# Side-chain changes in a minibinder against SlyX

The target is the SlyX protein of a member of the PVC group of bacteria, or possibly one domain of it. Its binding site is a long helical stretch in which leucine, isoleucine and methionine are interspersed with polar and acidic residues. The binder has 93 residues and lays two helices, joined by a loop, along this surface.

Target sequence: MYCVRMTQDEQIINIESSISHMEKLLESLNQTIIEQDKTIQQMQVQLTKLATSAESQEMDKIKSTIKKPPHYQ

Starting binder: MREEEREMMEELDELKKEGSEINYRRSEIALEMYRLEEKLERLEEEASEAGRKSEKLRPFLEAVRKLINRFEKLMEKAEELNEELDEIKEILQ

None of these binders has been made or assayed; all structures and binding effects are computed. Each step alters the incumbent, the best design up to that point.

## R70V

Arg70, in the binder's second helix, hydrogen-bonds to target Asn30 and rests against Ile34. R70V tends to worsen predicted binding. Valine only grazes target Ile33, and the likely cost is the loss of a side chain long and polar enough to reach Asn30.

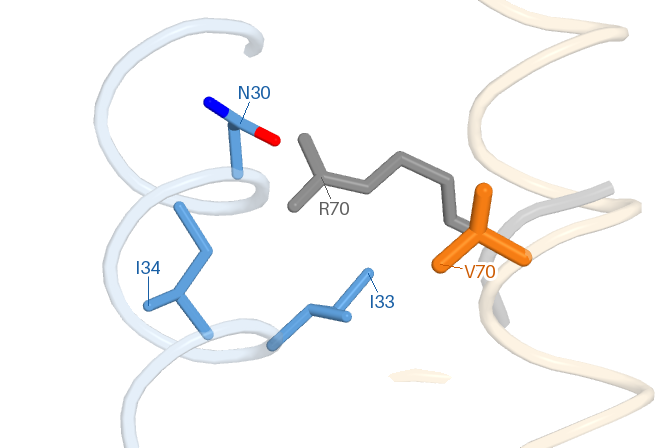
R70V near target Asn30, Ile33 and Ile34, with the old side chain gray, the new one orange and target residues blue. These views use one predicted model apiece and draw its polar contacts as dashes; a bond that most other predictions lack is treated as absent in the text.

## E32F/F60R

Binder Glu32, in the first helix, touches target Leu29, while Phe60, in the second, covers Ile19, Met22, Glu23 and Leu26. Engineered into the incumbent, E32F/F60R loosens predicted binding. Phe32 adds target Leu25. Arg60 forms salt bridges with Glu16 and Glu23 and a hydrogen bond to Ser20, but abandons Met22 and Leu26. Exposed polar bonds may poorly repay lost hydrophobic burial, although the changes are not separated.

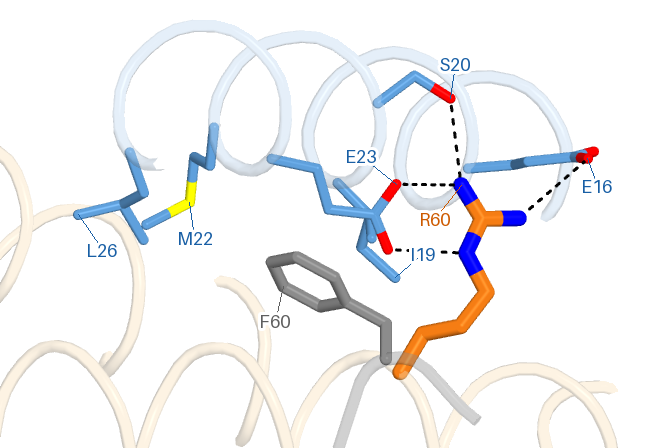
F60R with target Glu16, Ile19, Ser20, Met22, Glu23 and Leu26.

## M33L

Met33, in the binder's first helix, makes only marginal contact with target Leu29. In the modelled complex, the M33L variant binds more favorably and becomes the incumbent. Leucine sits firmly against Leu29, and binder Leu36 and Leu40 gain contacts with target Leu26 and Met22, respectively, though some contacts earlier in the helix lapse. A branched, less flexible side chain probably fits this hydrophobic patch better.

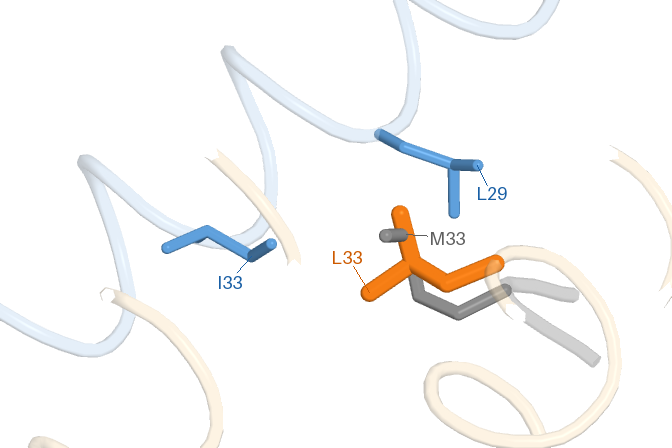
M33L beside target Leu29 and Ile33.

## E18D/L92S

Binder Glu18, in the first helix, lies against target Met43, and Leu92, near the C-terminus, against Ala54. The E18D/L92S change is predicted to hurt binding. Aspartate retains Met43, whereas serine finds no lasting partner. Lost nonpolar contact could be responsible, as could the weaker helix preference of both replacements.

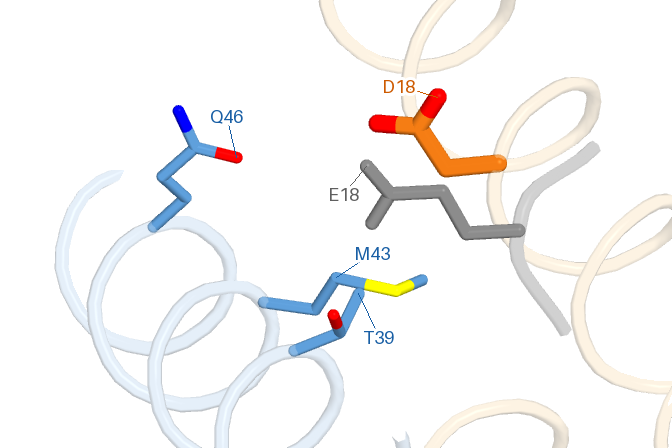
E18D near target Thr39, Met43 and Gln46.

## L12A/L85R

Binder Leu12 and Leu85, on opposite helices, meet target Leu50 and Leu47, respectively. Carrying L12A/L85R, the binder falls far short of the incumbent in predicted binding. Its pose shifts, with Ala12 scarcely reaching Leu50 and Arg85 lying against Ile40. Shrinking one leucine and replacing the other with a charged residue plausibly unseats this end of the interface.

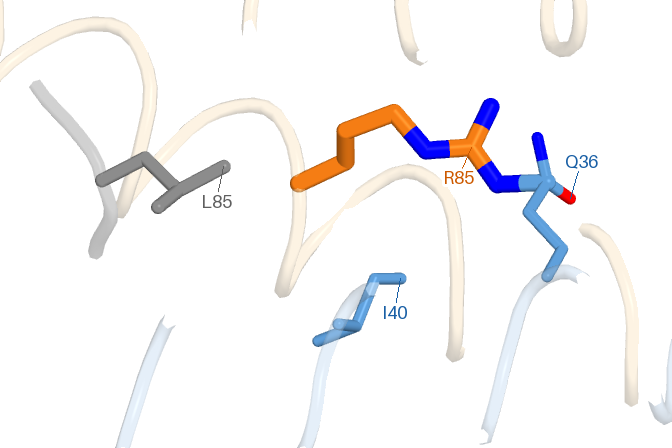
L85R near target Gln36 and Ile40, with the old binder laid onto the new pose.

## L36A

Leu36, in the binder's first helix, contacts target Met22 and Leu26. L36A tends to leave predicted binding alone. Alanine merely brushes Met22, so the larger side chain appears dispensable in this pose, perhaps because binder Phe60 covers the same patch.

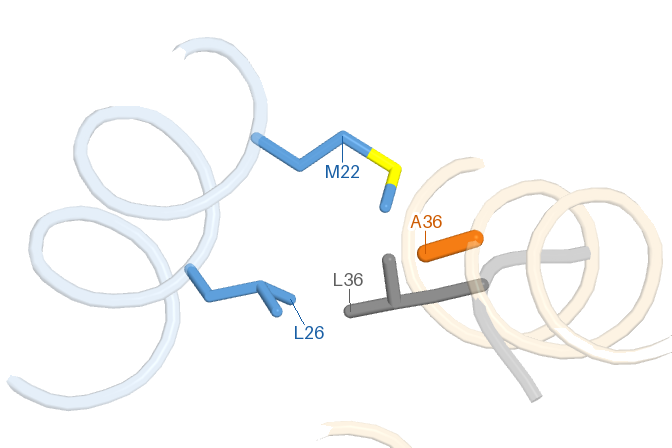
L36A opposite target Met22 and Leu26.

## K56N

Lys56, near the start of the binder's second helix, leans on target Ile19. Introducing K56N greatly loosens predicted binding. Asparagine holds no stable contact, and binder Phe60 loses target Met22 and Leu26. Lysine may supply both a long aliphatic stem for Ile19 and a positive charge suited to the nearby acidic residues.

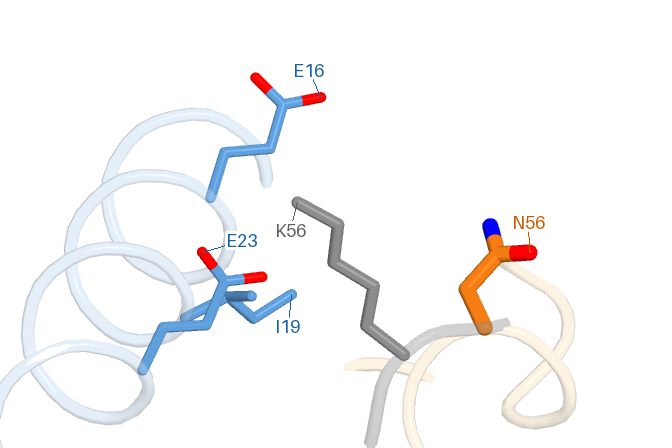
K56N near target Glu16, Ile19 and Glu23.

## L33W/L85D

Binder Leu33 and Leu85 contact target Leu29 and Leu47, respectively. In the model, the L33W/L85D variant binds far less favorably than the incumbent. No reliable arrangement of the complex emerges, so new contacts cannot be assigned. Tryptophan may be too bulky, aspartate may be ill suited to a hydrophobic partner, or both.

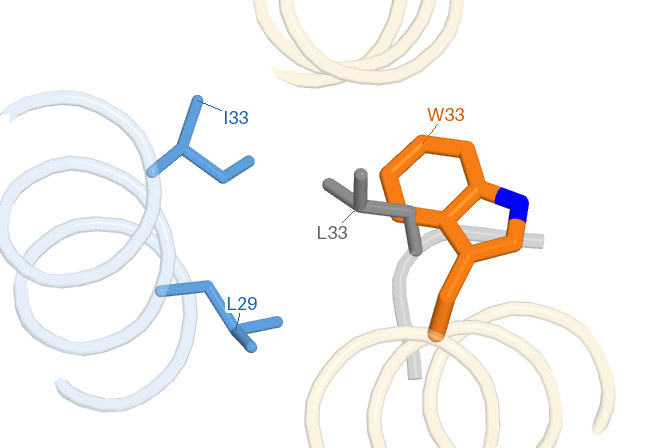
L33W with target Leu29 and Ile33.

## I91K

Ile91, at the end of the binder's second helix, lightly touches target Ala54 and Glu58. The I91K change is neutral for predicted binding. Lysine only skims Glu58 and forms no salt bridge, consistent with a peripheral position in this pose.

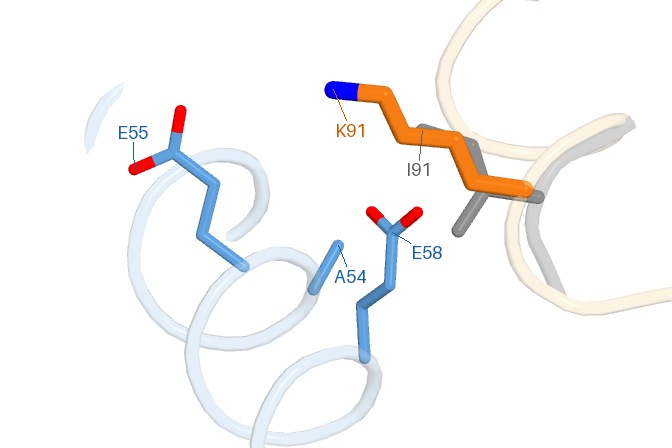
I91K near target Ala54, Glu55 and Glu58.

## L92M

The neighboring binder residue, Leu92, rests on target Ala54. With L92M, the binder roughly matches the incumbent in predicted binding. Methionine makes a fainter contact with Ala54, suggesting that a close fit here matters little.

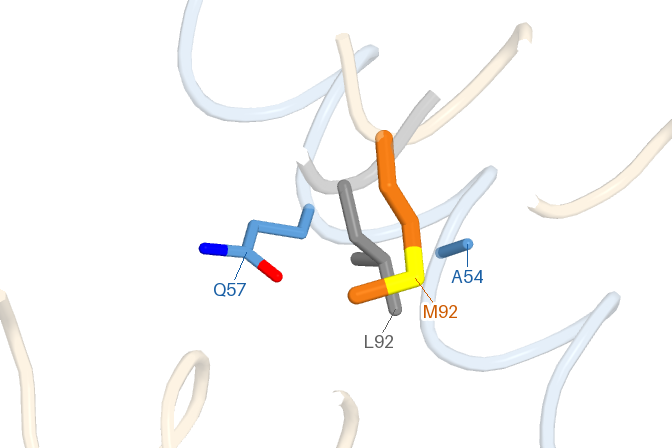
L92M near target Ala54 and Gln57.

## I22S

Ile22, midway along the binder's first helix, contacts target Ile40. I22S tends to leave predicted binding much as it is. Serine hydrogen-bonds to target Gln36, while binder Arg26 takes up contact with Ile40. These gains may offset the missing isoleucine.

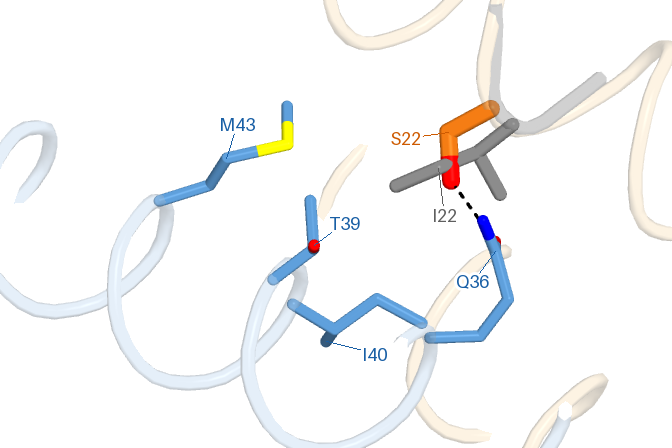
I22S with target Gln36, Thr39, Ile40 and Met43.

## L36F/K56P

Binder Leu36 touches target Met22 and Leu26, and Lys56 touches Ile19. Engineered into the incumbent, L36F/K56P sharply loosens predicted binding. Phe36 extends its reach to target Leu25 and Leu29, but Pro56 has no persistent contact. Given the result for K56N, losing the lysine is the likelier cause, and proline may also disturb the helix.

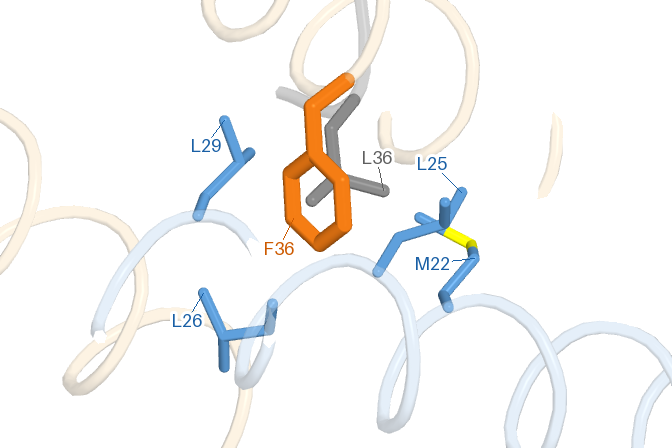
L36F among target Met22, Leu25, Leu26 and Leu29.

## E32Q

Binder Glu32 lies against target Leu29. In the computed complex, the E32Q variant binds about as favorably as the incumbent. Glutamine keeps that contact, which suggests that it depends on the side chain's carbon atoms and not its charge.

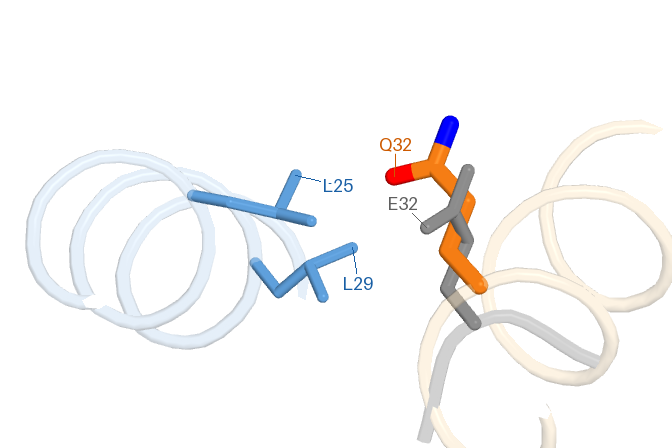
E32Q beside target Leu25 and Leu29.

## K77R/L81V

In the binder's second helix, Lys77 grazes target Asp37 and Ile40, while Leu81 meets Met43 and Gln44. The K77R/L81V change is predicted to be neutral. Arginine forms a salt bridge with Asp37, contacts Ile40 and hydrogen-bonds to Gln44, and valine adds Leu47 to the leucine's partners. The richer contacts do not explain the unchanged outcome.

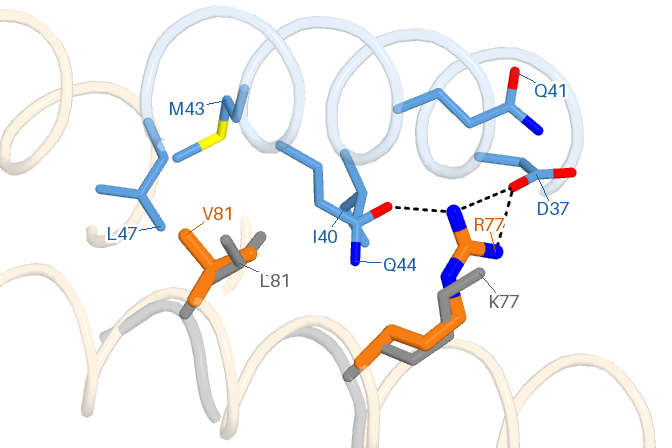
K77R/L81V with target Asp37, Ile40, Gln41, Met43, Gln44 and Leu47.

## R52V/K56P

Arg52, in the binder's loop, forms a salt bridge with target Asp9 and touches Ile12, while Lys56 contacts Ile19. The binder carrying R52V/K56P greatly underperforms the incumbent in predicted binding. Valine keeps Ile12 but loses the salt bridge, and proline again lacks a steady partner. Removal of Lys56 could suffice, so the contribution of R52V remains uncertain.

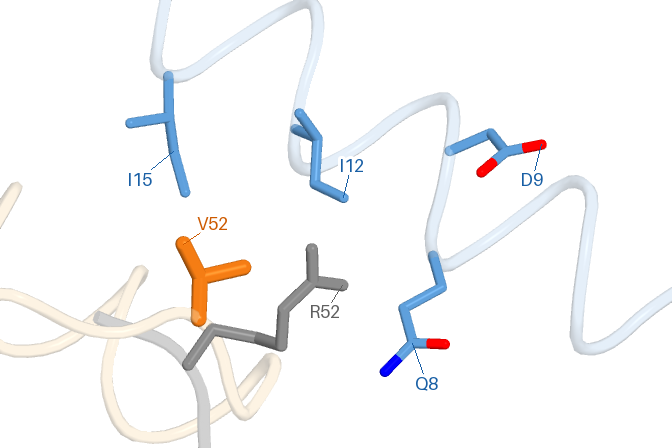
R52V near target Gln8, Asp9, Ile12 and Ile15.

## L85F

Binder Leu85, late in the second helix, sits against target Leu47. L85F tends to leave predicted binding unchanged. Phenylalanine preserves the contact. Together with the poor results for both pairs that place a charge here, this suggests that hydrophobic character matters more than exact shape.

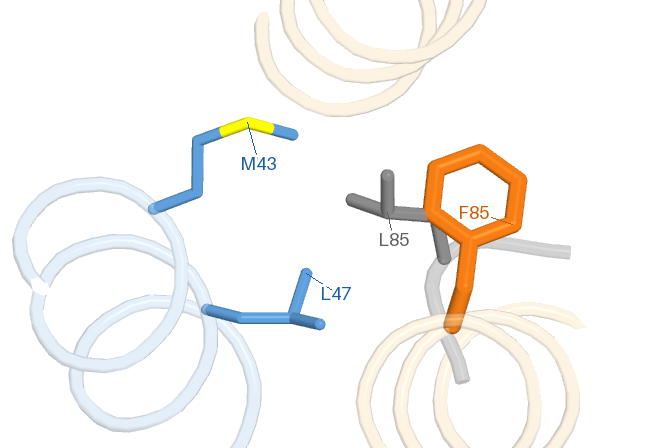
L85F beside target Met43 and Leu47.

## L15I

Leu15, in the binder's first helix, contacts target Met43 and Gln46. Introduced into the incumbent, L15I preserves predicted binding. Isoleucine keeps both partners and also reaches Leu47, so either isomer seems to provide adequate nonpolar cover.

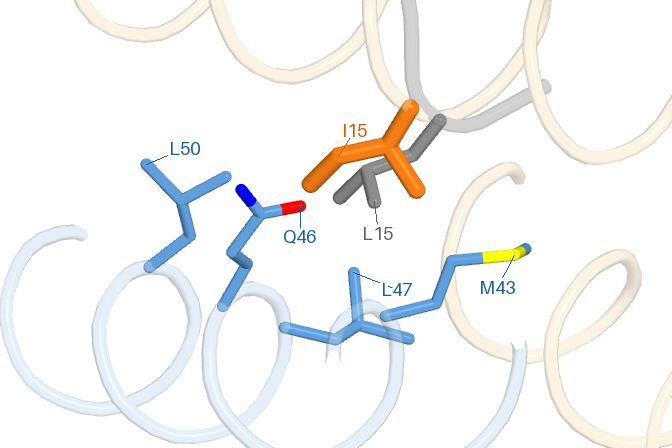
L15I with target Met43, Gln46, Leu47 and Leu50.

## L40V/L81N

Binder Leu40, in the first helix, touches target Met22, and Leu81, in the second, touches Met43 and Gln44. In the modelled complex, the L40V/L81N variant binds more favorably and becomes the incumbent. Val40 now meets target Ile15. Asn81 hydrogen-bonds to Gln36 and the backbone of Ile33, and lies against Ile40.

These partners indicate that the binder has slid about two helical turns toward the target's N-terminus. The new register may be favored because it gives the asparagine polar partners while keeping hydrophobic faces together, but neither change can be credited alone.

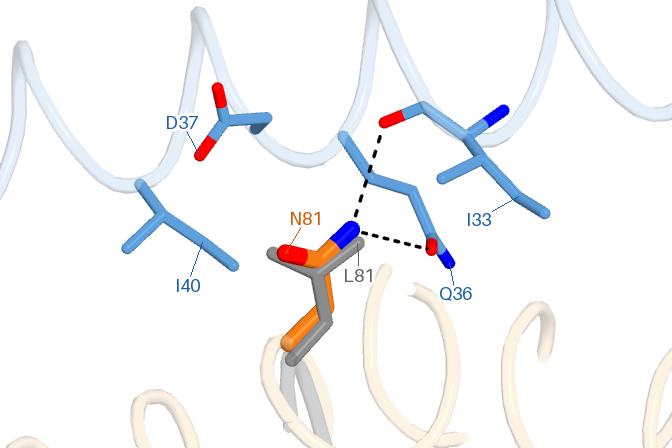
L81N with target Ile33, Gln36, Asp37 and Ile40, the old binder laid onto the new pose.

## The resulting design

The best design carries M33L/L40V/L81N. It is predicted to bind far better than the starting binder, and its interface is modelled with confidence.

Final binder: MREEEREMMEELDELKKEGSEINYRRSEIALELYRLEEKVERLEEEASEAGRKSEKLRPFLEAVRKLINRFEKLMEKAEENNEELDEIKEILQ

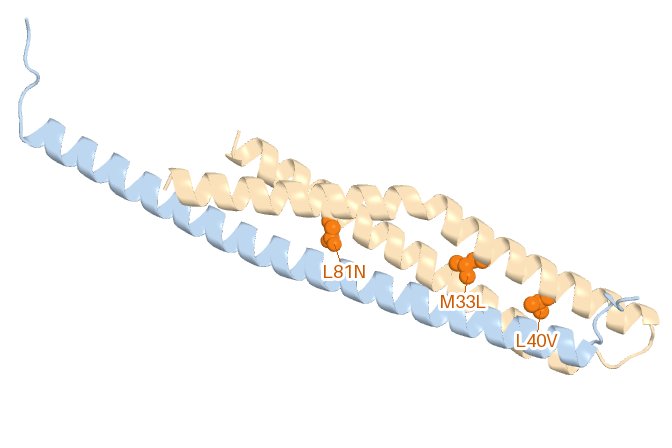
The final complex, with the target pale blue, the binder pale orange and side chains that differ from the start as orange spheres.

## What the target asks of a binder

The predictions favor continuous nonpolar cover of the target helix from Ile12 to Leu47. In the final pose, binder Phe60 spans target Ile12, Ile15 and Ile19, and binder Leu33 meets Met22. Binder Leu67, Phe71 and Leu74 surround target Leu26, while binder Leu85 meets Ile40, and Met8 and Ile88 cover Met43 and Leu47. Many of these positions are never varied, so their importance is inferred from contacts.

Polar side chains appear most useful where the target offers a partner. Binder Lys56 and Arg70 now form salt bridges with target Asp9 and Glu27, respectively, and binder Glu18 and Asn81 hydrogen-bond to Gln36. Substitutions tolerated at binder positions 15, 22, 32, 36, 91 and 92 come from the earlier register and may not transfer, particularly as Ile91 and Leu92 now contact target Leu47.

The predictions argue most clearly for keeping Lys56, for keeping Arg70 in preference to valine, and for leucine over methionine at binder position 33. With less certainty, because the evidence comes from paired changes, they argue against charged residues in place of binder Phe60 or Leu85.